# Mutating an antibody Fv against a DUF465 domain protein

## The starting design

The target was a DUF465 domain-containing protein from a Gammaproteobacteria bacterium.

Target sequence: MRCNPTGVQVINNPLTNEEIQALRKKLDQLRLEHRDLDDIIDHLIHSDYPDQLQLKRLKTRKLRLKDLIKQVESRLIPDLDA

Starting Fv: VH: EVQLQQSGPVLVKPGASVKISCKASGYEFDFSLMHWVRQSNGKSLEWIGRILAAFDLKSYKHNFKDKASLTVDKSSSTAYMELHSLTSEDSAVYYCARLRFYYWGQGTTLTVSS VL: QAVVTQESALTTSPGETVTLTCRSSTGAVTDGHYVNWVQEKPDHLFTGLIAGTTTKVPGVPARFSGSLIGDKAALTITGAQTEDEAIYFCALRRRGQYVFGGGTKLTVL

Structure prediction before any mutation:
Amino acid sequence: MRCNPTGVQVINNPLTNEEIQALRKKLDQLRLEHRDLDDIIDHLIHSDYPDQLQLKRLKTRKLRLKDLIKQVESRLIPDLDA
Amino acid sequence: EVQLQQSGPVLVKPGASVKISCKASGYEFDFSLMHWVRQSNGKSLEWIGRILAAFDLKSYKHNFKDKASLTVDKSSSTAYMELHSLTSEDSAVYYCARLRFYYWGQGTTLTVSS
Amino acid sequence: QAVVTQESALTTSPGETVTLTCRSSTGAVTDGHYVNWVQEKPDHLFTGLIAGTTTKVPGVPARFSGSLIGDKAALTITGAQTEDEAIYFCALRRRGQYVFGGGTKLTVL
Repeated sequence: MRCNPTGVQVINNPLTNEEIQALRKKLDQLRLEHRDLDDIIDHLIHSDYPDQLQLKRLKTRKLRLKDLIKQVESRLIPDLDA
Repeated sequence: EVQLQQSGPVLVKPGASVKISCKASGYEFDFSLMHWVRQSNGKSLEWIGRILAAFDLKSYKHNFKDKASLTVDKSSSTAYMELHSLTSEDSAVYYCARLRFYYWGQGTTLTVSS
Repeated sequence: QAVVTQESALTTSPGETVTLTCRSSTGAVTDGHYVNWVQEKPDHLFTGLIAGTTTKVPGVPARFSGSLIGDKAALTITGAQTEDEAIYFCALRRRGQYVFGGGTKLTVL
């Protein structure tokens, strides 16, 4: 919690305990999905004739998951956004 | 919520083929791997193979390449494993599993009786 | 092919810390093996615990943790409880395929 010393309180939108628990569950799920995509990409890369369009789609999905993970992390630890 | 509902127990004679189903709900079906695993006589687990529905990409453990055939029906979010040329050694409980074995089906007991 | 080896049985008491290990015949277990830990309770109730060496699966109690110790993967239960009595399997991924260990029967007395 950060307070402005000039006498005006800066009110962050604090998370409830329920919201924190929900975000942590979401974060764990996203991390698991991200690792599942690593398995898929590893499988395709080591195939005899890897389809480059399929690889691009999987890597794009992996980047989207990484961005979602960062968004949830920043909601849980707001000081990292500064 | 992810749920994996498998088809019921099967009793067959040696030499038969069977098809086990695994209906998935509550999760992205197409871009998540479906794994198949068996447990014989309550012993260790054997990984059979996996399939990615989005691209129909399959991988089998070498000793199951001629035993198992994995397919999917994306419209019903259902994965299938067909087992061929069954012997009594194939009697086991067969499981589908997702997300690196976090979510498991309830198992399908296969009994091959001579 | 690789053989994955686990302790066949371990006994602990409520409140104790116990560590289960997972070893590969082909060499050291590393982050590249993406170790998974799975719990089997009576009536074939399987639940994932760890997916990828240290990543805990959603809803898994805090007392479970995964790590690498020396050349082995490890599952540590800090403050074991009676409901933790179960069989624990590890699985290693190599070249897109998985090999399960033989399982460790954990008894909590």

All structures and binding effects described here were computed, and none was measured. Numbering is sequential along each chain. The prefixes H: and L: mark the antibody's heavy and light chains, and unprefixed residues belong to the target.

The Fv lay across a helical surface. H:L99 and H:Y102 covered L32, H:L33 and H:L52 covered I40, and H:F31 and H:F55 rested on L58. H:S32 hydrogen-bonded to D36, while H:R100 and L:R93 formed salt bridges with D39. Each mutant was made from, and compared with, the best design so far, called the baseline.

## H:K58H/H:S59I

With H:K58H/H:S59I, predicted affinity held, and the baseline stayed. Both original CDR-H2 residues only grazed H43. The isoleucine packed against it, but the new histidine found no steady partner, and H:R50 and H:L57 lost their contacts with H43. One grip on this ring seemingly replaced another.

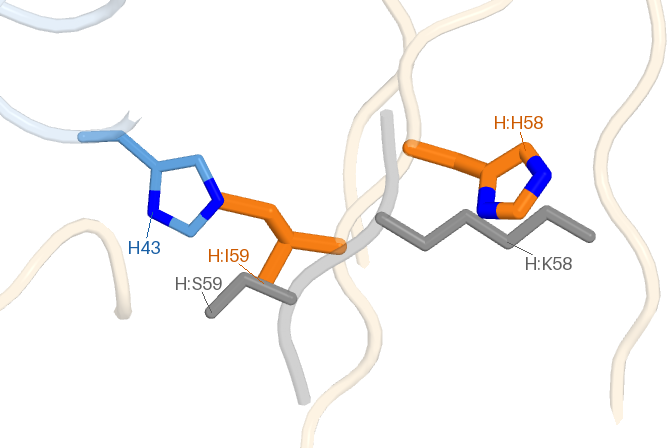
H:K58H/H:S59I beside H43, with old side chains gray, new ones orange and target residues blue. In every panel, a dashed line is a polar contact in that particular model; some don't hold up in repeat predictions, and the text doesn't count them.

## L:T55I

The L:T55I mutant was predicted to bind better and became the baseline. In CDR-L2, threonine's hydrogen bond to R35 gave way to isoleucine packing against the same residue. Arginine has a hydrocarbon stem beneath its charged tip, and covering it was probably worth more than an exposed hydrogen bond.

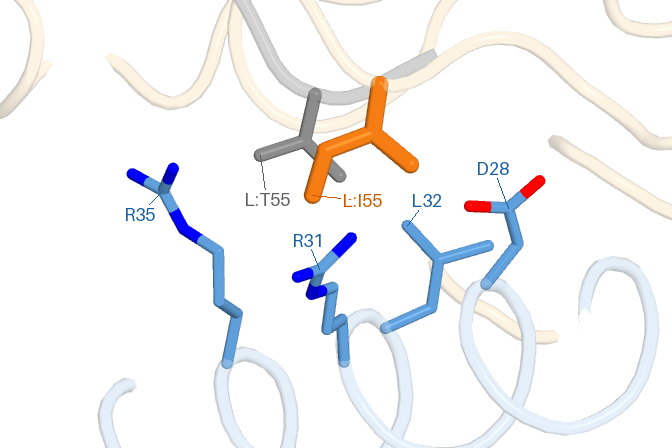
L:T55I with D28, R31, L32 and R35.

## H:L99Q/H:R100E/L:Y34R

Bearing H:L99Q/H:R100E/L:Y34R, the Fv was expected to bind less strongly and was set aside. The original residues had packed on L32 and E33, hydrogen-bonded to the R35 backbone, and packed on D39, respectively. The mutant could not be placed reliably, so no new contacts were available to explain the loss.

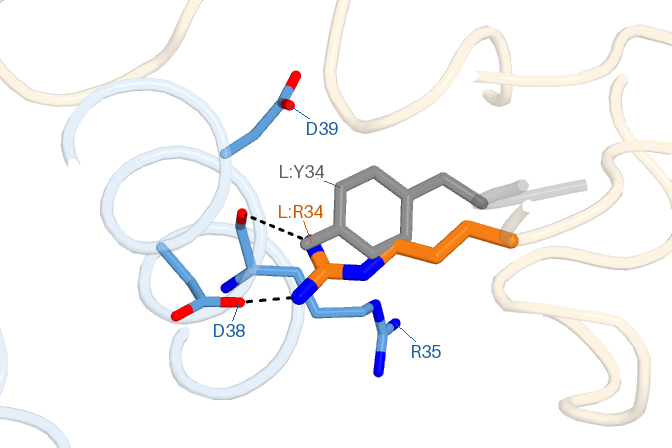
L:Y34R with R35, D38 and D39.

## H:L33F/H:L99Q

As a result of H:L33F/H:L99Q, computed affinity decreased, and neither mutation was kept. The phenylalanine in CDR-H1 retained I40 and reached H43 but lost leucine's contacts with D36. The glutamine in CDR-H3 traded packing on L32 and E33 for hydrogen bonds to D39 and the D36 backbone, while several light-chain contacts with D39 disappeared. The new polar bonds apparently could not repay these losses.

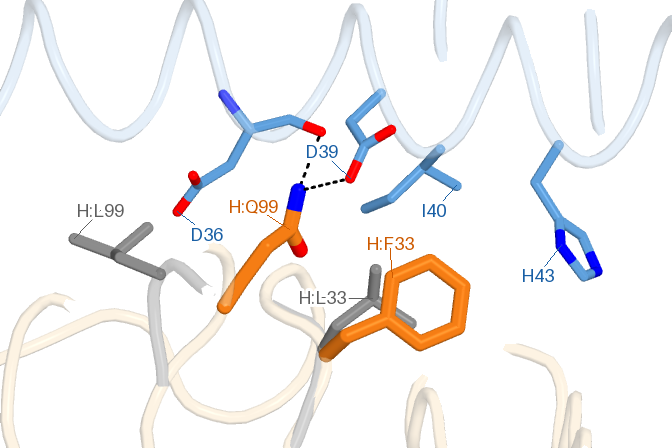
H:L33F/H:L99Q with D36, D39, I40 and H43, the old binder laid onto the new pose.

## L:Y34R/L:G96R

Modelled binding of L:Y34R/L:G96R matched the baseline, which remained. Replacing the CDR-L1 tyrosine turned packing on D39 into a salt bridge but put positive charge near R35. In CDR-L3, L:R96 reached D42 and H46, where glycine had made no steady contact. With opposite target charges so close together, attraction and repulsion may have cancelled.

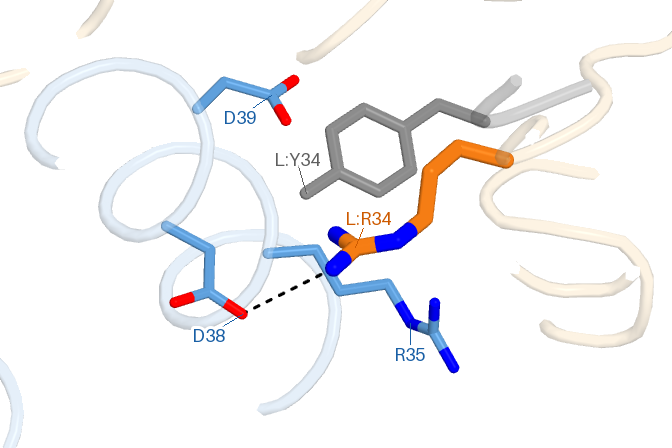
L:Y34R with R35, D38 and D39.

## H:R100E/L:G96R

Carrying H:R100E/L:G96R, the Fv had essentially unchanged predicted affinity, and the baseline stood. The glutamate lost arginine's hydrogen bond to the R35 backbone and only brushed R35 and D36, while L:R96 packed on H43 and H46. Since H:R100E and L:Y34R had now each appeared in a tolerated pair, H:L99Q became the likeliest suspect in the earlier triple mutant.

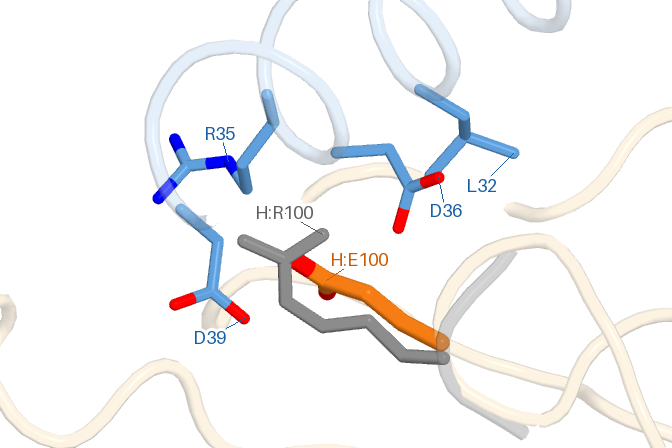
H:R100E with L32, R35, D36 and D39.

## H:L99H/L:P58K

With H:L99H/L:P58K, predicted affinity fell sharply, and the pair was dropped. The leucine had packed on L32 and E33, and the CDR-L2 proline on D28. No dependable pose emerged, though the result again hinted that H:99 needed a nonpolar side chain.

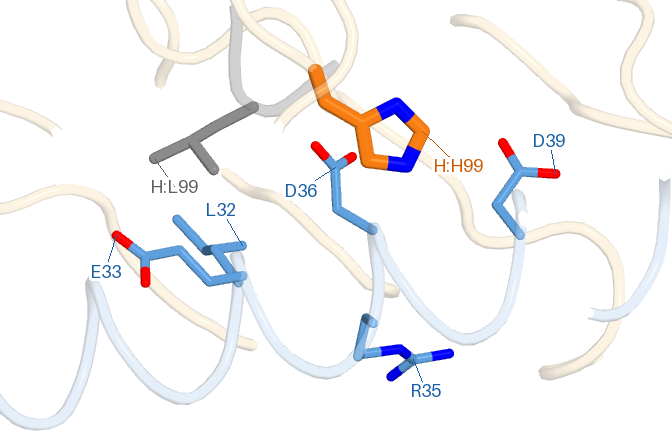
H:L99H with L32, E33, R35, D36 and D39, the mutant laid onto the earlier design's pose.

## L:I55R/L:R93G

The L:I55R/L:R93G mutant was computed to bind better and became the baseline. Its direct contacts did not explain why: L:R55 gave up packing on R35 and sat near the like-charged R31, while L:G93 lost the salt bridges to D39 and D42. Elsewhere, H:L33 gained packing on D39, H:R100 packed on D36, and H:R50 regained its hydrogen bond to H43. Removing a bulky CDR-L3 arginine may have let the heavy chain settle more closely.

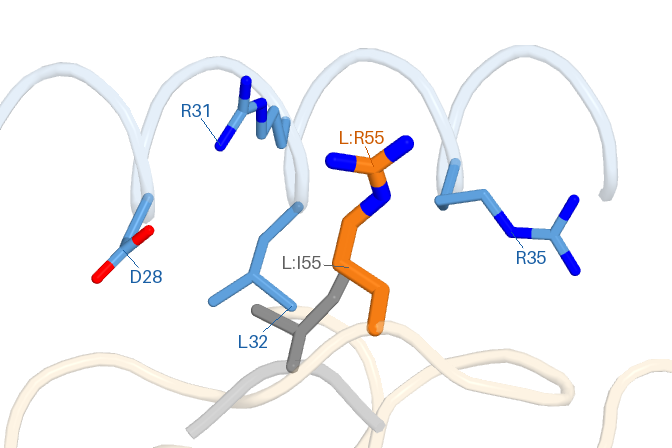
L:I55R with D28, R31, L32 and R35.

## H:R100E/L:R55I

Bearing H:R100E/L:R55I, the Fv was predicted to bind more strongly, and both mutations were carried forward. H:R100 had been near the like-charged R35; glutamate formed a salt bridge with it instead, although close to the acidic D36 and D39. The restored isoleucine packed on R31, and L:Y34 gained a hydrogen bond to D38. Relief of either arginine–arginine repulsion could have contributed.

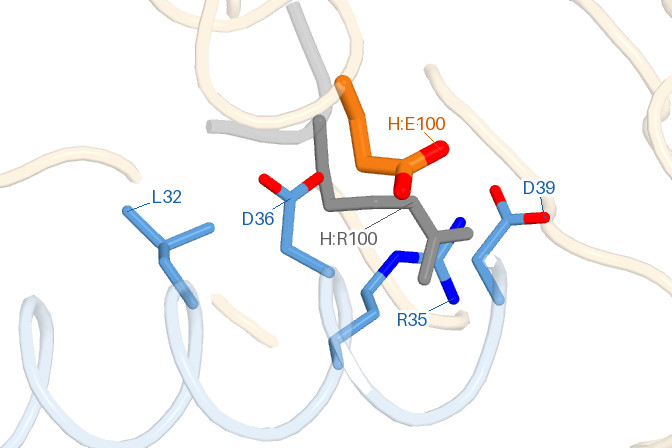
H:R100E with L32, R35, D36 and D39.

## H:F31Y/L:G96L

As a result of H:F31Y/L:G96L, modelled affinity dropped steeply, and the baseline was retained. The tyrosine packed on L58 and R61 as phenylalanine had, and the leucine pressed on D39 and H43, which glycine had only skimmed. However, H:Y27 lost E33, and H:R50 lost its salt bridge to D39. The added bulk may have shifted the Fv.

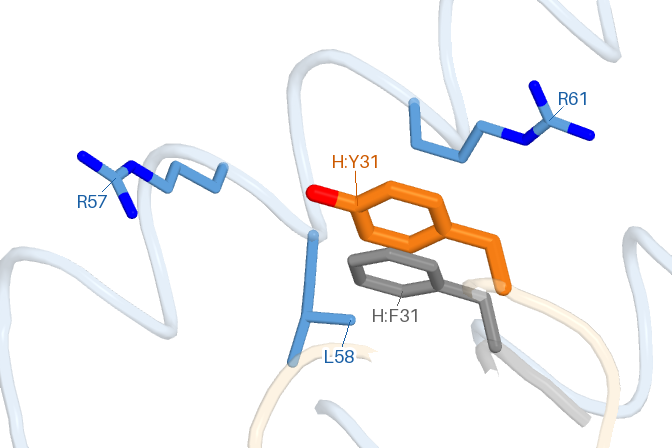
H:F31Y with R57, L58 and R61.

## H:R50N/L:R95Q

The H:R50N/L:R95Q mutant was predicted to bind worse and was discarded. Short, neutral asparagine kept neither the salt bridge from H:R50 to D39 nor its hydrogen bond to H43. L:Q95 still packed on H46, exchanging a hydrogen bond there for backbone-mediated ones with D42 and H43. Losing the CDR-H2 arginine seemed the likelier cause.

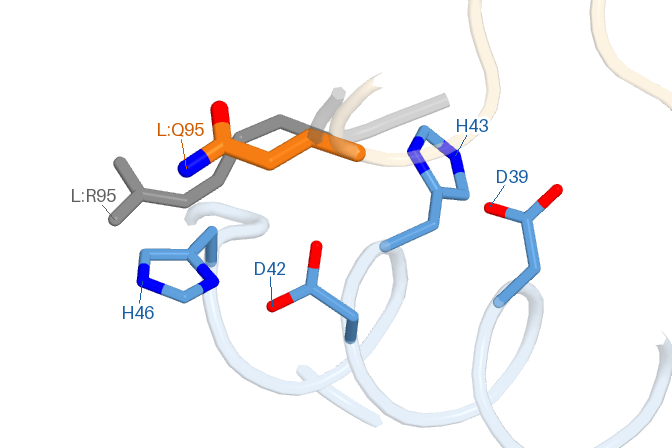
L:R95Q with D39, D42, H43 and H46.

## H:F31K/H:F55D/H:E100K

With H:F31K/H:F55D/H:E100K, the Fv was expected to bind far less strongly, so none was kept. H:K100 swapped the salt bridge to R35 for bridges to D36 and D39. However, H:K31 kept only a backbone hydrogen bond with R61, H:D55 touched Q54 but no longer R57, and H:E28 lost its salt bridge to R61. Both phenylalanines had covered L58, and uncovering it probably outweighed any charge pairing.

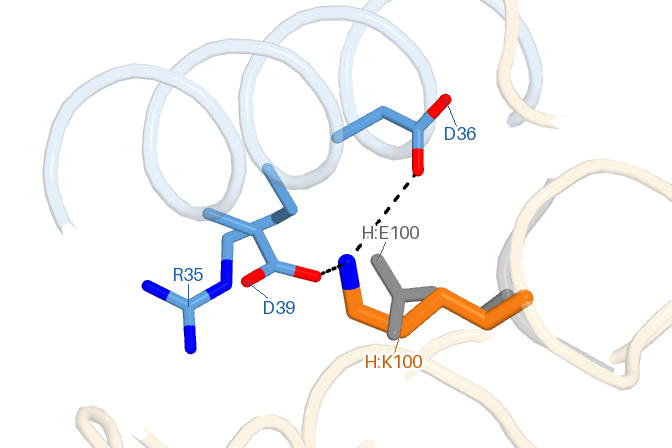
H:E100K with R35, D36 and D39.

## H:L57M/L:Y98H

Following H:L57M/L:Y98H, computed affinity increased, giving a new baseline. The CDR-H2 leucine had scarcely reached I40, whereas the longer, flexible methionine packed on both I40 and L44. In CDR-L3, histidine gave up tyrosine's hydrogen bond to D39. Better hydrophobic cover was a plausible explanation, although neither mutation was tested alone.

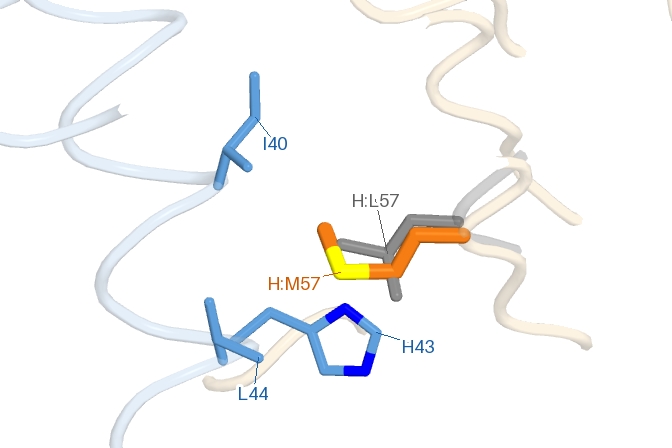
H:L57M with I40, H43 and L44.

## H:F31W/H:S32A/H:L99D

The H:F31W/H:S32A/H:L99D mutant was predicted to bind far worse and went no further. It enlarged the ring on L58 and R61, removed the hydroxyl bonded to D36, and put an acid where leucine had touched L32, E33 and D36. Repulsion from the target's acids was plausible, but without a trustworthy pose the cause remained uncertain.

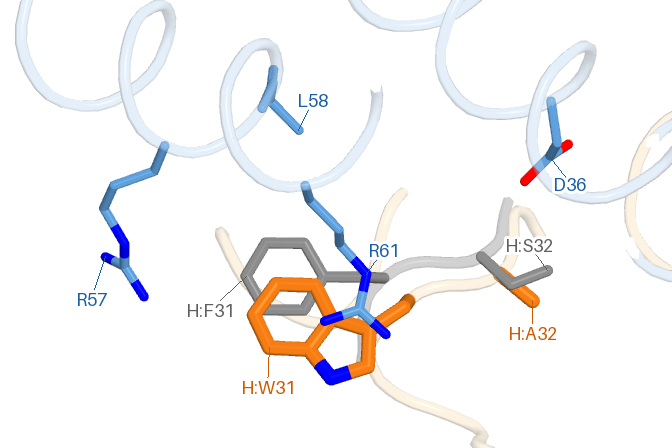
H:F31W/H:S32A with D36, R57, L58 and R61, the mutant laid onto the earlier design's pose.

## H:Y27W/L:R95I

Bearing H:Y27W/L:R95I, the Fv bound with about the same modelled strength, leaving the baseline in place. Tryptophan extended tyrosine's packing on E33 to K26, Q29 and L30 and hydrogen-bonded to E33. Isoleucine packed on H43 and H46 but lost arginine's hydrogen bonds with D42 and H46. A gain at one edge may have offset a loss at the other.

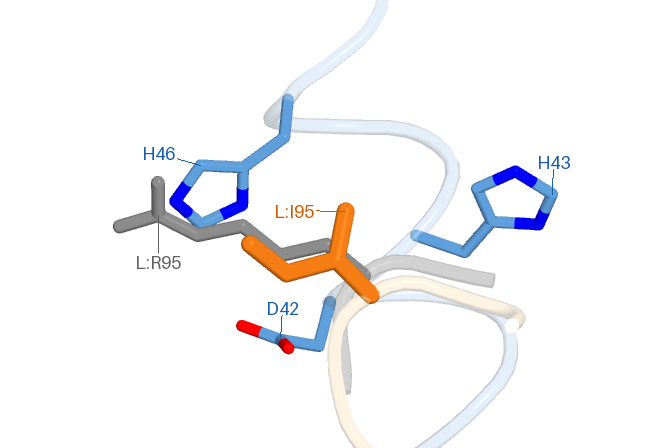
L:R95I with D42, H43 and H46.

## H:L33N/H:M57W/L:G96F

As a result of H:L33N/H:M57W/L:G96F, predicted affinity fell greatly, and the mutant was rejected. Asparagine kept I40 but lost D36, tryptophan moved from I40 to H43 while retaining L44, and phenylalanine also packed on H43. H:R50 lost its salt bridge to D39, and L:Y34 lost contacts with D38. As with L:G96L, a large hydrophobe at L:96 accompanied the loss of that bridge, suggesting crowding that the flexible arginine might have avoided.

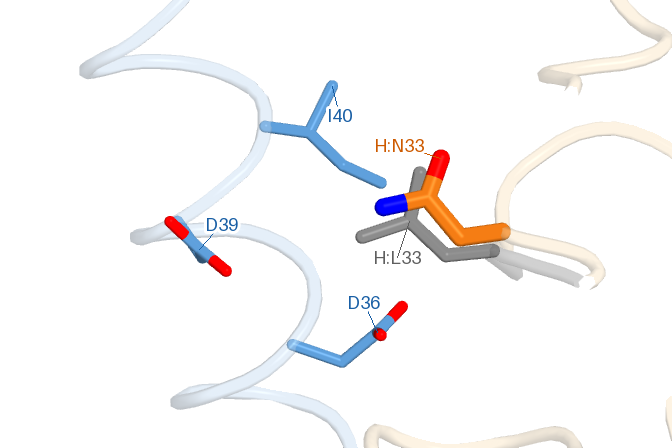
H:L33N with D36, D39 and I40.

## H:Y27L/H:S32H/L:P58F

The H:Y27L/H:S32H/L:P58F mutant was computed to bind better and became the baseline. Leucine preserved the packing on E33. Histidine kept serine's hydrogen bond to D36 and added packing on E33, D36 and L37. L:F58 stayed against K25 and added a backbone hydrogen bond with D28. The framework residue H:E1 gained a salt bridge to K25, though H:M57 lost I40. Adding packing while keeping a polar bond probably helped, but the individual contributions were not separated.

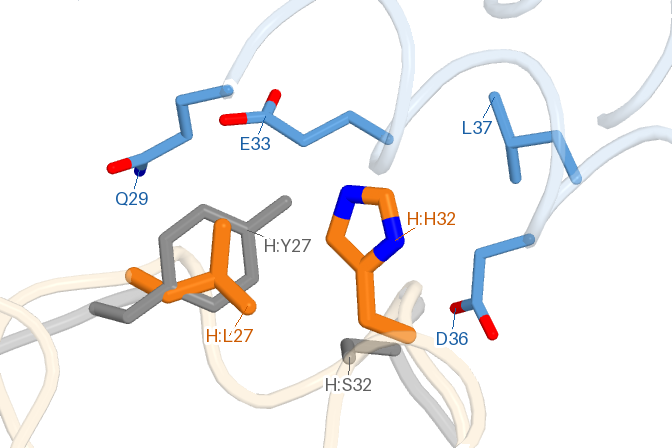
H:Y27L/H:S32H with Q29, E33, D36 and L37.

## What the predictions favored

This last mutant was the best overall, with a confidently modelled interface and far better predicted binding than the start. It carried H:Y27L/H:S32H/H:L57M/H:R100E and L:T55I/L:P58F/L:R93G/L:Y98H.

Final Fv: VH: EVQLQQSGPVLVKPGASVKISCKASGLEFDFHLMHWVRQSNGKSLEWIGRILAAFDMKSYKHNFKDKASLTVDKSSSTAYMELHSLTSEDSAVYYCARLEFYYWGQGTTLTVSS VL: QAVVTQESALTTSPGETVTLTCRSSTGAVTDGHYVNWVQEKPDHLFTGLIAGTTIKVFGVPARFSGSLIGDKAALTITGAQTEDEAIYFCALGRRGQHVFGGGTKLTVL

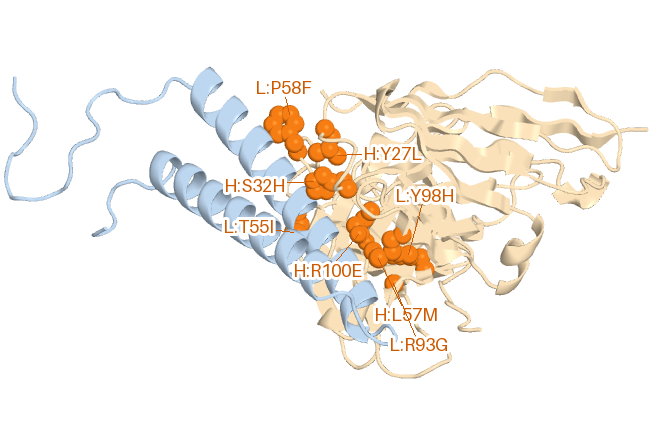
The final complex, with the target pale blue, the binder pale orange and side chains differing from the start as orange spheres.

The predictions favored nonpolar cover along the target's helices: leucine at H:99 on L32, leucines at H:33 and H:52 on I40, methionine at H:57 on L44, and phenylalanines at H:31 and H:55 around R57, L58 and R61. Isoleucine at L:55, beside the target's arginines, was the only gain isolated as a single mutation.

Among polar contacts, they favored histidine at H:32 against D36, arginine at H:50 spanning D39 and H43, and tyrosine at L:34 on D38. Glycine at L:93 and glutamate at H:100 belonged to improved mutants, but the glutamate's advantage was uncertain, since it ended near D36 and D39 without a listed bridge to R35.

The changes to avoid were polar residues at H:99, replacements of H:F31, H:L33 or H:R50, an acid at H:55, and large hydrophobes at L:96, although each was tested only alongside other mutations. Extra salt bridges did not appear to compensate for lost hydrophobic packing.